The binder covers a surface of GDP-mannose pyrophosphatase from Gammaproteobacteria where a helix lies beside a β-strand, with neighbouring strands and loops around them. The binder is a nanobody, and residues are numbered sequentially along each chain rather than by an antibody scheme. However plausible they look, the structures and binding effects here are all computed, not measured.

Target sequence: MKKKLTAADMHDPQVIAETPWFSMRKVGIDVAPGERRDFYSIHYPRPAVGIVAIQDEKVLLIRHYRYLIDKVVWAIPSGGVDEGEDPAVAALRELREETGWQAQRVEEIIRFNPSYGSSDQLFITWLATGLHWVGMDADQDEVMETGWFTFDEINQLIARGEMPDGLSLVPLLQLMAQRRSGSLTA

Starting nanobody: QVQLVESGGGLAKPGGSLRLSCVATGTIDRIGYMGWYRQAPGKDRELVAEIGTADNINYADSVKGRFTISRDDAKNAVYLQMSDLKSEDTAVYYCNIITTSRVYGRDYAYSYWGQGTRVTVSS

This is the structural model for those sequences.
Amino acid sequence: MKKKLTAADMHDPQVIAETPWFSMRKVGIDVAPGERRDFYSIHYPRPAVGIVAIQDEKVLLIRHYRYLIDKVVWAIPSGGVDEGEDPAVAALRELREETGWQAQRVEEIIRFNPSYGSSDQLFITWLATGLHWVGMDADQDEVMETGWFTFDEINQLIARGEMPDGLSLVPLLQLMAQRRSGSLTA
Amino acid sequence: QVQLVESGGGLAKPGGSLRLSCVATGTIDRIGYMGWYRQAPGKDRELVAEIGTADNINYADSVKGRFTISRDDAKNAVYLQMSDLKSEDTAVYYCNIITTSRVYGRDYAYSYWGQGTRVTVSS
Repeated sequence: MKKKLTAADMHDPQVIAETPWFSMRKVGIDVAPGERRDFYSIHYPRPAVGIVAIQDEKVLLIRHYRYLIDKVVWAIPSGGVDEGEDPAVAALRELREETGWQAQRVEEIIRFNPSYGSSDQLFITWLATGLHWVGMDADQDEVMETGWFTFDEINQLIARGEMPDGLSLVPLLQLMAQRRSGSLTA
Repeated sequence: QVQLVESGGGLAKPGGSLRLSCVATGTIDRIGYMGWYRQAPGKDRELVAEIGTADNINYADSVKGRFTISRDDAKNAVYLQMSDLKSEDTAVYYCNIITTSRVYGRDYAYSYWGQGTRVTVSS
């Protein structure tokens, strides 16, 4: 029987580089007797949140520039969880900071690892309802505009490649599937 | 159901002091955030001060050094000590408390607002 890899086959963990938000790691993996290969990954110490805010059957989206892909895209509001912060509180905070809207209630939609072959990053996504305007925070300059979109309009954005963001796509597509089955009441 | 009871507003002279209090009552699992906002006539509601878990405190620039926020977890209360009051501090002040819970493996948060307490600073 061929050997199955376990945590015991991982050796000599190293932090190669560190930033305030993530670290690059290297670990030696025993892939066969006498054969150790390097595995490289990105460690995120805290999750990120994404917020699907719905009111009057429309979803609140932001439009922003993403320098890593050199595109202006539509996405749900999102951000990192601060040290010691509850992820649900972070969802409310990021929604407020990026859009000027606060929700009465958030509920977890789905959590997932966006790229588990190379990182341990965890995304937690939230359905936000009961929205009211509380004003924009100072120094929010990465969001170019906000807009309210029906799910049909969101499908059109997706079809045109104007929402190439997995953090947005996963919860939005999950909710669309639920609405077609009649299980979503937001 | 959570209810917020605000107190401590009123009339003050420039340079004076007031202390706002907000107490949350009802069924509360955890409080993850407490804050004070204000809204002057014709303006948007704006953040004044906030305090989260792990003692994360933030103040609006306009009140920094004059106002102090604090919380008392045993009483589910948040306070705003306002000193060196100015006419531009005149507004309705709103308490905001965010509760969190985990029910059958799902996480929830709820944002609650007080009815507001008026602060008027005039000579």

At the start, the nanobody's CDR3 pairs backbone to backbone with the target strand at Gln104, Val106 and Glu108. Binder Tyr33 and Ile98 rest on the target helix at Val89 and Leu92, while binder Tyr37 and Glu50 engage target Arg96. Every substitution is in the binder, and each mutant is built on the running best, initially this design.

Under p.Tyr108Phe, predicted affinity for the target holds steady. Either ring at this CDR3 position lies against target Arg105 and Glu107, so the hydroxyl appears dispensable. Binder Trp113 loses its hydrogen bond to target Gln102 without evident cost, and the running best keeps tyrosine.

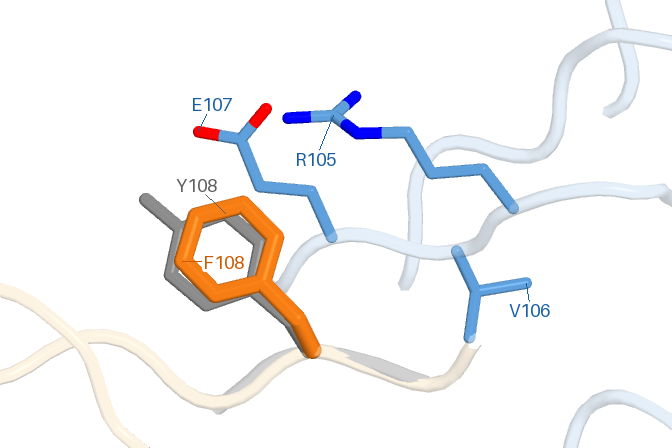
The site of p.Tyr108Phe, with the old side chain in gray, the new one in orange, and target Arg105, Val106 and Glu107 in blue. In every panel, a dashed line is a polar contact in that particular model; the discussion ignores those that don't recur across predictions.

If we introduce p.Ala109Val, what we see is much looser predicted binding. In CDR3, Ala109 sets its methyl group against target Ala88 while its backbone bonds to target Val106. The mutant cannot be placed reliably, so its contacts are unknown, but a branched side chain may be too bulky here. Alanine stays.

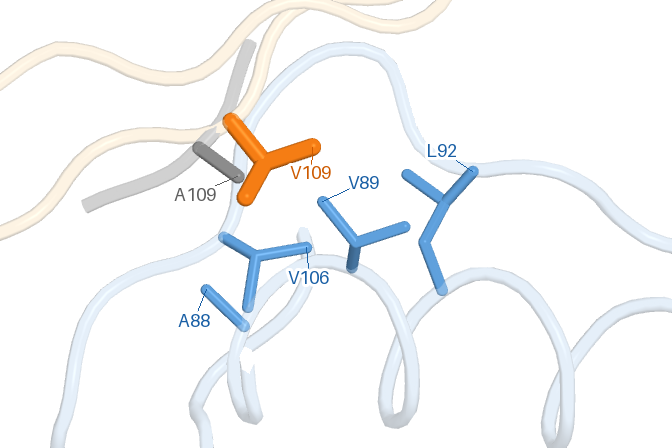
Binder p.Ala109Val with target Ala88, Val89, Leu92 and Val106.

Substitution p.Ala109Pro likely makes the nanobody a far looser binder than the running best, by prediction. No dependable complex emerges, and the mutant is dropped. Proline lacks the amide hydrogen used in strand pairing and restricts the backbone, either of which could disrupt the bond to target Val106.

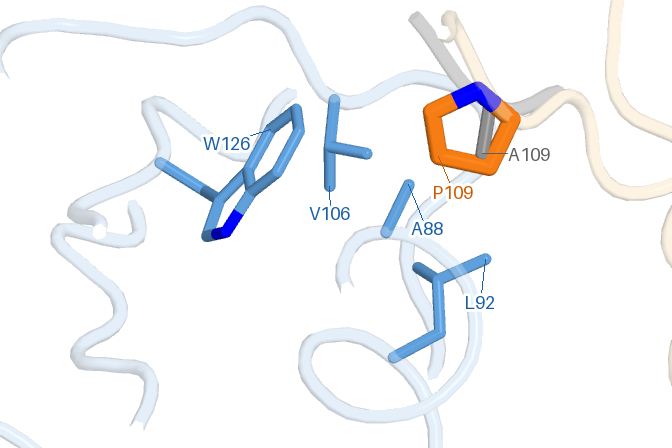
Binder p.Ala109Pro with target Ala88, Leu92, Val106 and Trp126.

Under p.Ala109Gly, computed affinity goes up. Glycine gives up the contact with target Ala88 but keeps the backbone bond to target Val106. Binder Ile98 now reaches target Val89, and binder Thr100 and Asp107 gain hydrogen bonds to target Asp86 and Glu108, respectively. Removing the methyl group may let CDR3 settle closer, which also fits the valine and proline results. This mutant becomes the running best.

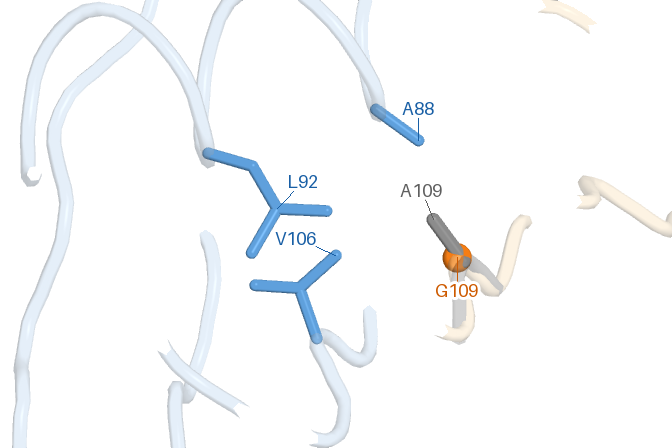
Binder p.Ala109Gly with target Ala88, Leu92 and Val106.

If we introduce p.Tyr33Arg, p.Val103Ile, p.Arg106Lys and p.Asp107Gly together, we see tighter modelled binding. In CDR1, Arg33 retains the contact with target Val89 and adds a salt bridge to target Glu85, although it sits near the target's positive Arg93. In CDR3, position 103 has no lasting contact before or after, and Lys106 only brushes target Glu107 and Glu108, to which arginine bonded.

Gly107 preserves the backbone pairing with target Glu108 and removes a negative charge beside it, at the price of a salt bridge to target Arg111 and contact with target Trp126. No single substitution can be credited, and all four are carried forward.

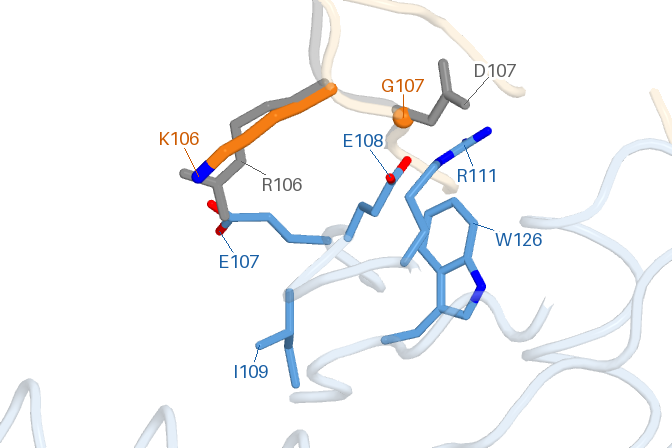
Binder p.Asp107Gly and p.Arg106Lys with target Glu107, Glu108, Arg111 and Trp126.

Substitution p.Asn56Lys is predicted to make binding neither tighter nor looser. Both residues at this CDR2 position hydrogen-bond to the backbone of target Glu83, and the added charge finds no salt bridge here. The running best is unchanged.

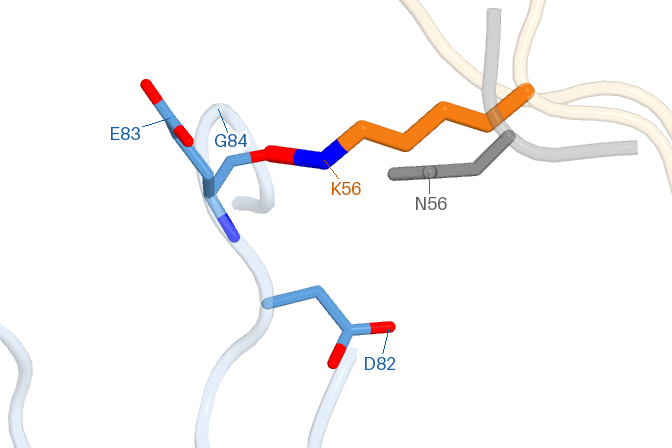
Binder p.Asn56Lys with target Asp82, Glu83 and Gly84.

Under p.Ala54Leu, expected affinity holds steady. Alanine in CDR2 only grazes target Glu83, whereas leucine lies against target Glu83 and Gly84. This polar loop probably offers little reward for extra hydrocarbon, and the substitution is not kept.

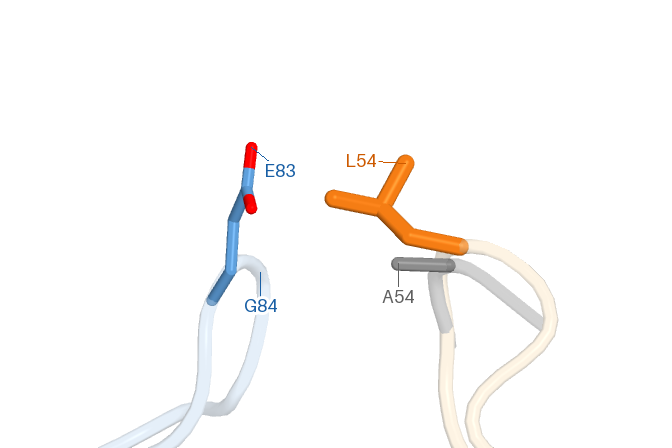
Binder p.Ala54Leu with target Glu83 and Gly84.

If we introduce p.Arg33Leu, the prediction is tighter binding. Leucine still covers target Val89, shedding both the salt bridge to target Glu85 and the like-charge approach to target Arg93. A neutral, hydrophobic side chain seems to suit this part of the helix better than a charge that meets both attraction and repulsion. Leu33 joins the running best.

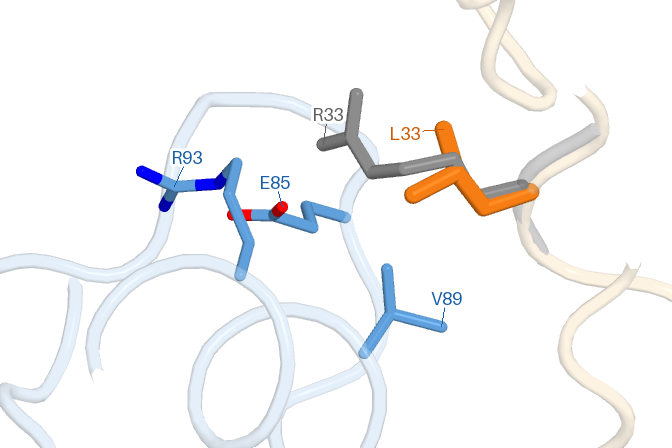
Binder p.Arg33Leu with target Glu85, Val89 and Arg93.

Substitution p.Asp55Asn leaves modelled binding neither tighter nor looser. Neither side chain at this CDR2 position stays in touch with the target, so the charge probably matters little. Binder Trp113 gains a hydrogen bond to target Gln102, but the running best stands.

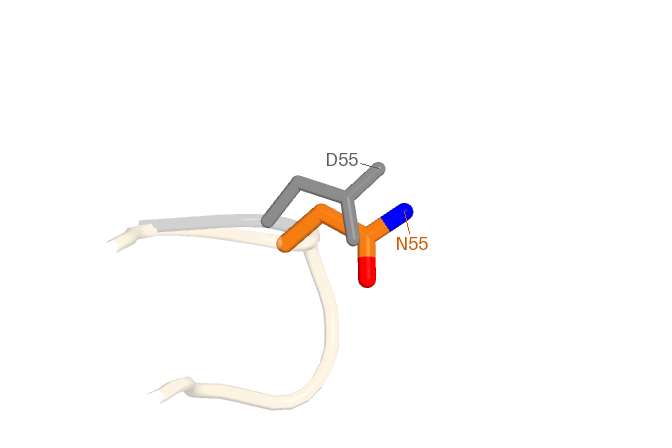
Binder p.Asp55Asn, with no target residue near enough to draw.

Under p.Gly32Ser, p.Glu50Leu and p.Thr100Tyr, predicted affinity goes down sharply. Ser32 in CDR1 hydrogen-bonds to target Asp86, where glycine only skimmed target Val89. Tyr100 in CDR3 lies against target Asp86 and Ala88 but lacks threonine's hydrogen bond. Leu50 in CDR2 escapes the nearby negative charge of target Glu97, yet forfeits the salt bridge to target Arg96.

Elsewhere, binder Arg30 gains a salt bridge to target Asp86, while binder Tyr108 loses contact with target Arg105 and binder Ser111 its bond to target Gln102. Depriving Arg96 of its partner is a plausible cause, though it is not isolated. The mutant is set aside.

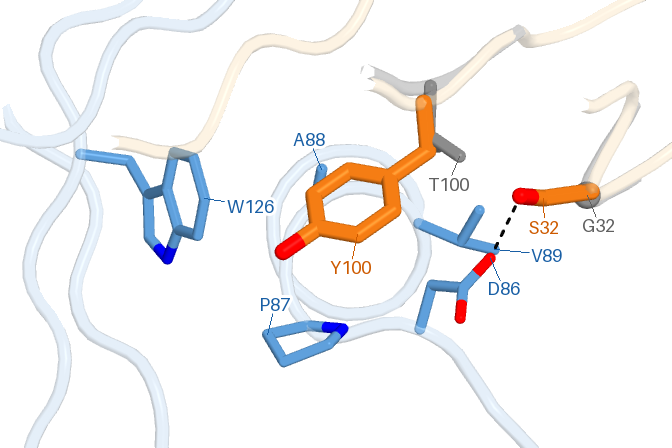
Binder p.Thr100Tyr and p.Gly32Ser with target Asp86, Pro87, Ala88 and Val89.

If we introduce p.Arg102Trp, p.Lys106Leu, p.Gly107Tyr and p.Ser111Leu, all in CDR3, we see much looser computed binding. In the running best, Arg102 and Lys106 form salt bridges with target Glu108 and Glu107, Gly107 pairs with the strand, and Ser111 bonds to target Gln102 and Gln104. The mutant has no trustworthy placement and is discarded. Lost polar partners and added bulk could both contribute.

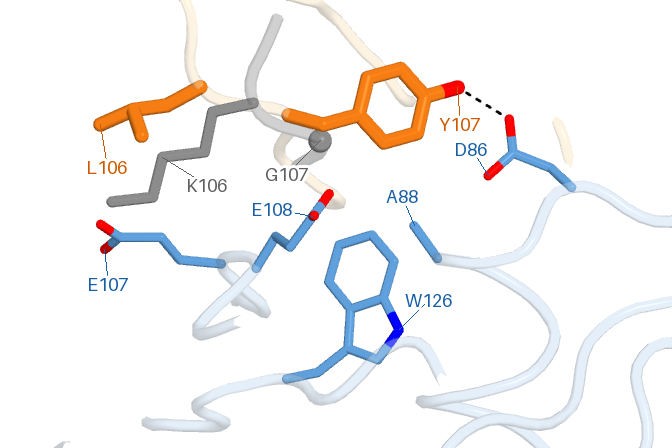
Binder p.Gly107Tyr and p.Lys106Leu with target Asp86, Ala88, Glu107, Glu108 and Trp126.

Substitution p.Gly109Trp is expected to make the nanobody a far looser binder than the running best. Again the bound arrangement is uncertain. An indole ring probably cannot fit while the backbone stays paired with target Val106, consistent with the earlier substitutions here. Glycine stays.

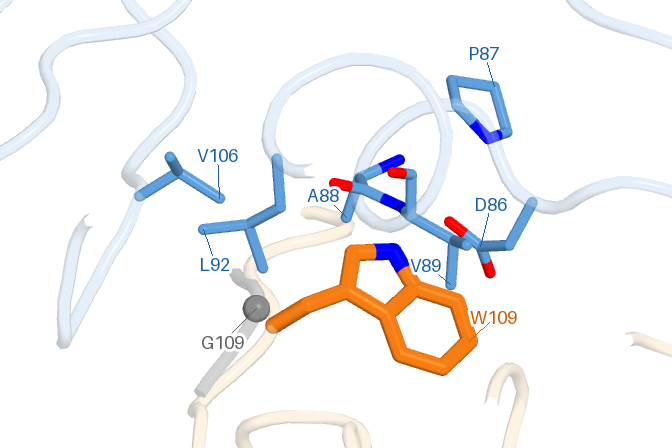
Binder p.Gly109Trp laid onto the earlier design's pose, with target Asp86, Ala88, Val89, Leu92 and Val106.

Under p.Tyr110Asp, modelled affinity holds steady. Aspartate keeps this CDR3 position against target Arg105 and adds a salt bridge, while binder Ser111 loses its hydrogen bond to target Gln102. The new charge pair may merely offset the lost ring and bond. Tyrosine is retained.

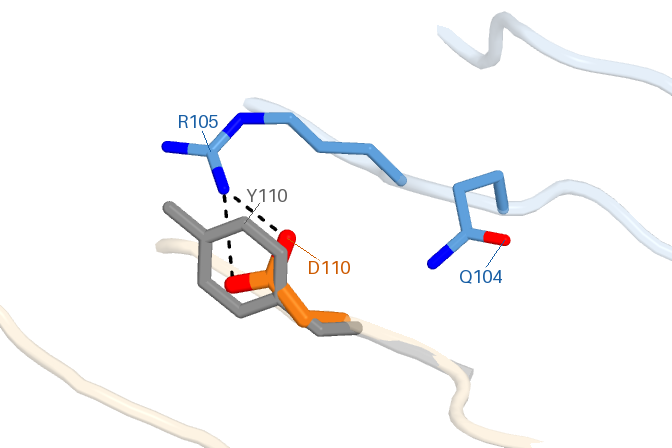
Binder p.Tyr110Asp with target Gln104 and Arg105.

If we introduce p.Ala54Leu, p.Ile103Ser, p.Gly109Ala and p.Ser111Ala, we see looser predicted binding. Leu54 meets target Gly84, and position 103 still has no stable partner. Ala109 puts a methyl group back against target Ala88, while Ala111 keeps its backbone bond to target Gln104 but loses the hydroxyl bond to target Gln102. Binder Lys106 also sits less snugly against target Glu107. The earlier alanine and glycine comparison suggests that position 109 explains at least part of the decline. None is kept.

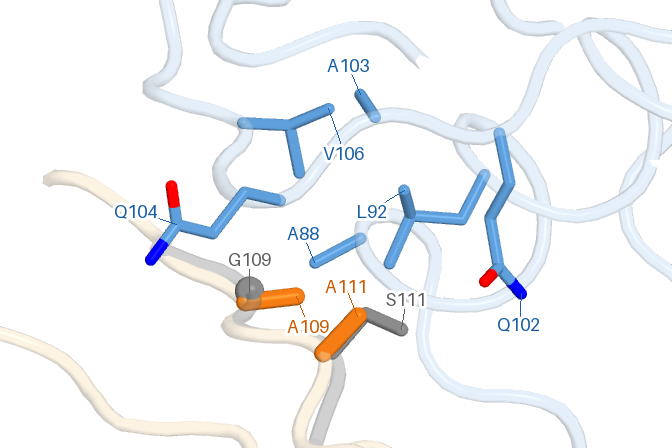
Binder p.Gly109Ala and p.Ser111Ala with target Ala88, Leu92, Gln102, Gln104 and Val106.

Together, p.Leu33Tyr, p.Lys106Arg, p.Gly107Asp and p.Tyr108Arg are predicted to make a much looser binder. Tyr33 covers target Val89 as leucine does, and Arg106 adds a bond to the backbone of target Glu108. Asp107 recovers target Arg111 and Trp126 but again places its charge near Glu108. Arg108 forms a salt bridge to target Glu107, yet replaces the ring contact on target Arg105 with a like charge. Repulsion along the strand may outweigh the gains, though the effects cannot be separated. The running best stands.

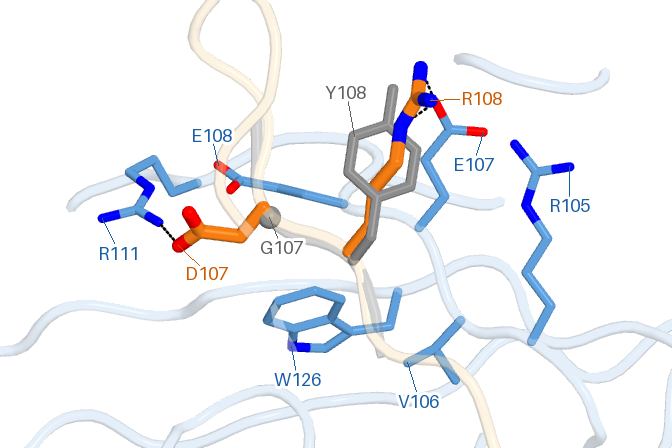
Binder p.Gly107Asp and p.Tyr108Arg with target Arg105, Glu107, Glu108, Arg111 and Trp126.

Under p.Asn56Lys, p.Thr100Tyr and p.Tyr104Gly, computed affinity goes up. Lys56 exchanges the bond to the backbone of target Glu83 for a salt bridge to target Asp82. Tyr100 gives up a hydrogen bond to target Asp86 but spreads across that residue and target Val89. Position 104 in CDR3 has no persistent contact either way, and binder Trp113 gains a hydrogen bond and close contact with target Gln102.

Lys56 alone made no difference earlier, and Tyr100 belonged to a much poorer mutant, so any benefit from either may depend on context. All three enter the running best.

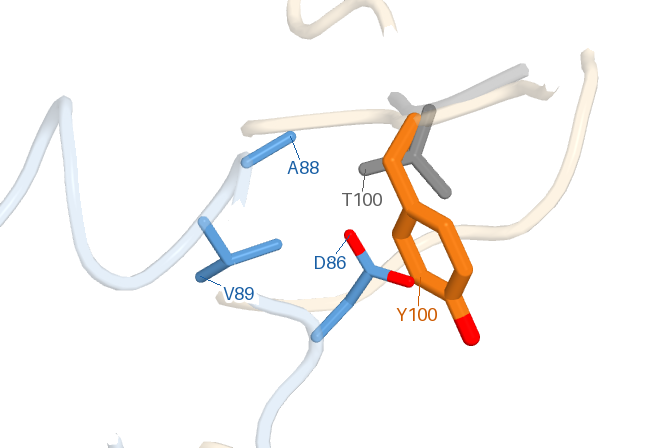
Binder p.Thr100Tyr with target Asp86, Ala88 and Val89.

If we introduce p.Thr53Tyr, we see steady predicted binding. Threonine in CDR2 hydrogen-bonds to the backbone of target Gly84, which tyrosine scarcely reaches. The contacts do not explain why losing this bond costs so little. Threonine remains.

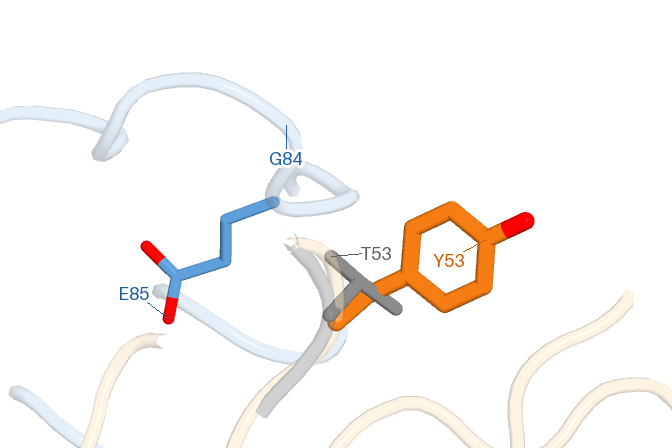
Binder p.Thr53Tyr with target Gly84 and Glu85.

Combining p.Asn96Tyr, p.Tyr100Arg and p.Lys106Tyr in CDR3 is expected to make a far looser binder. Position 96 switches its hydrogen bond from target Gln102 to target Arg96, and Arg100 adds a salt bridge to target Asp86. Tyr106 loses the salt bridge to target Glu107, binder Arg102 loses its own to target Glu108, and binder Leu33 shifts from target Val89 to Arg93. Weaker charge pairing along the strand may be responsible, but no substitution is tested alone. The mutant is dropped.

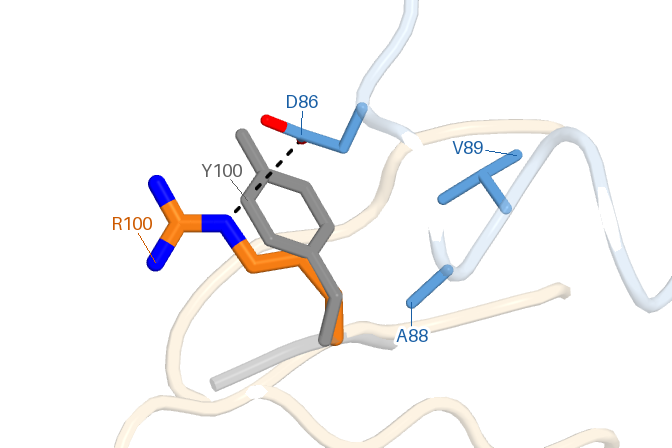
Binder p.Tyr100Arg with target Asp86, Ala88 and Val89.

The best design overall carries p.Tyr33Leu, p.Asn56Lys, p.Thr100Tyr, p.Val103Ile, p.Tyr104Gly, p.Arg106Lys, p.Asp107Gly and p.Ala109Gly. It is predicted to bind far better than the starting nanobody, and its interface is modelled with confidence.

Final nanobody: QVQLVESGGGLAKPGGSLRLSCVATGTIDRIGLMGWYRQAPGKDRELVAEIGTADKINYADSVKGRFTISRDDAKNAVYLQMSDLKSEDTAVYYCNIITYSRIGGKGYGYSYWGQGTRVTVSS

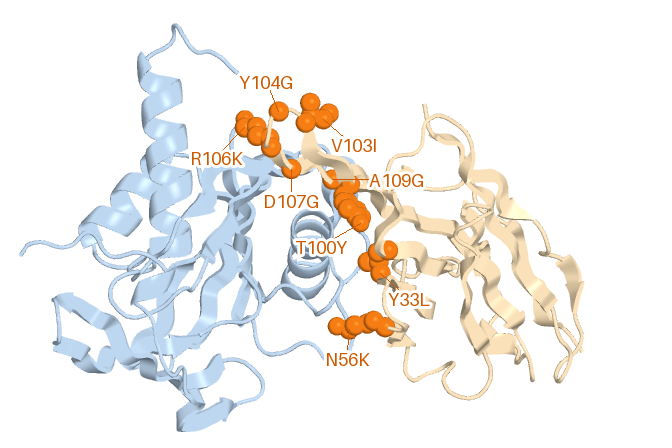
The whole final complex, with the target in pale blue, the binder in pale orange and side chains that differ from the start as orange spheres.

Against this target, the predictions favor a CDR3 that pairs closely with the strand, through the backbones of binder positions 107, 109 and 111. The clearest preference is glycine at 109, with alanine second. Around it, they favor an aromatic ring at binder 108 over target Arg105. The best design also has binder Gly107, Ser111 facing target Gln102, and positive residues at binder 102 and 106 facing target Glu108 and Glu107, although the evidence for these comes from combined substitutions.

On the helix, the predictions favor leucine over arginine at binder 33 against target Val89, alongside binder Ile98 and Tyr100. With less certainty, they support an acid at binder 50 for target Arg96 and lysine at binder 56 when it reaches target Asp82. Single substitutions at binder 53, 54, 55 and 110 bring no predicted gain. The things to avoid are bulk or proline at binder 109 and, more tentatively, placing like charges beside target Arg93, Arg105 or Glu108, or trading the salt bridges to target Arg96, Glu107 and Glu108 for bulky uncharged side chains.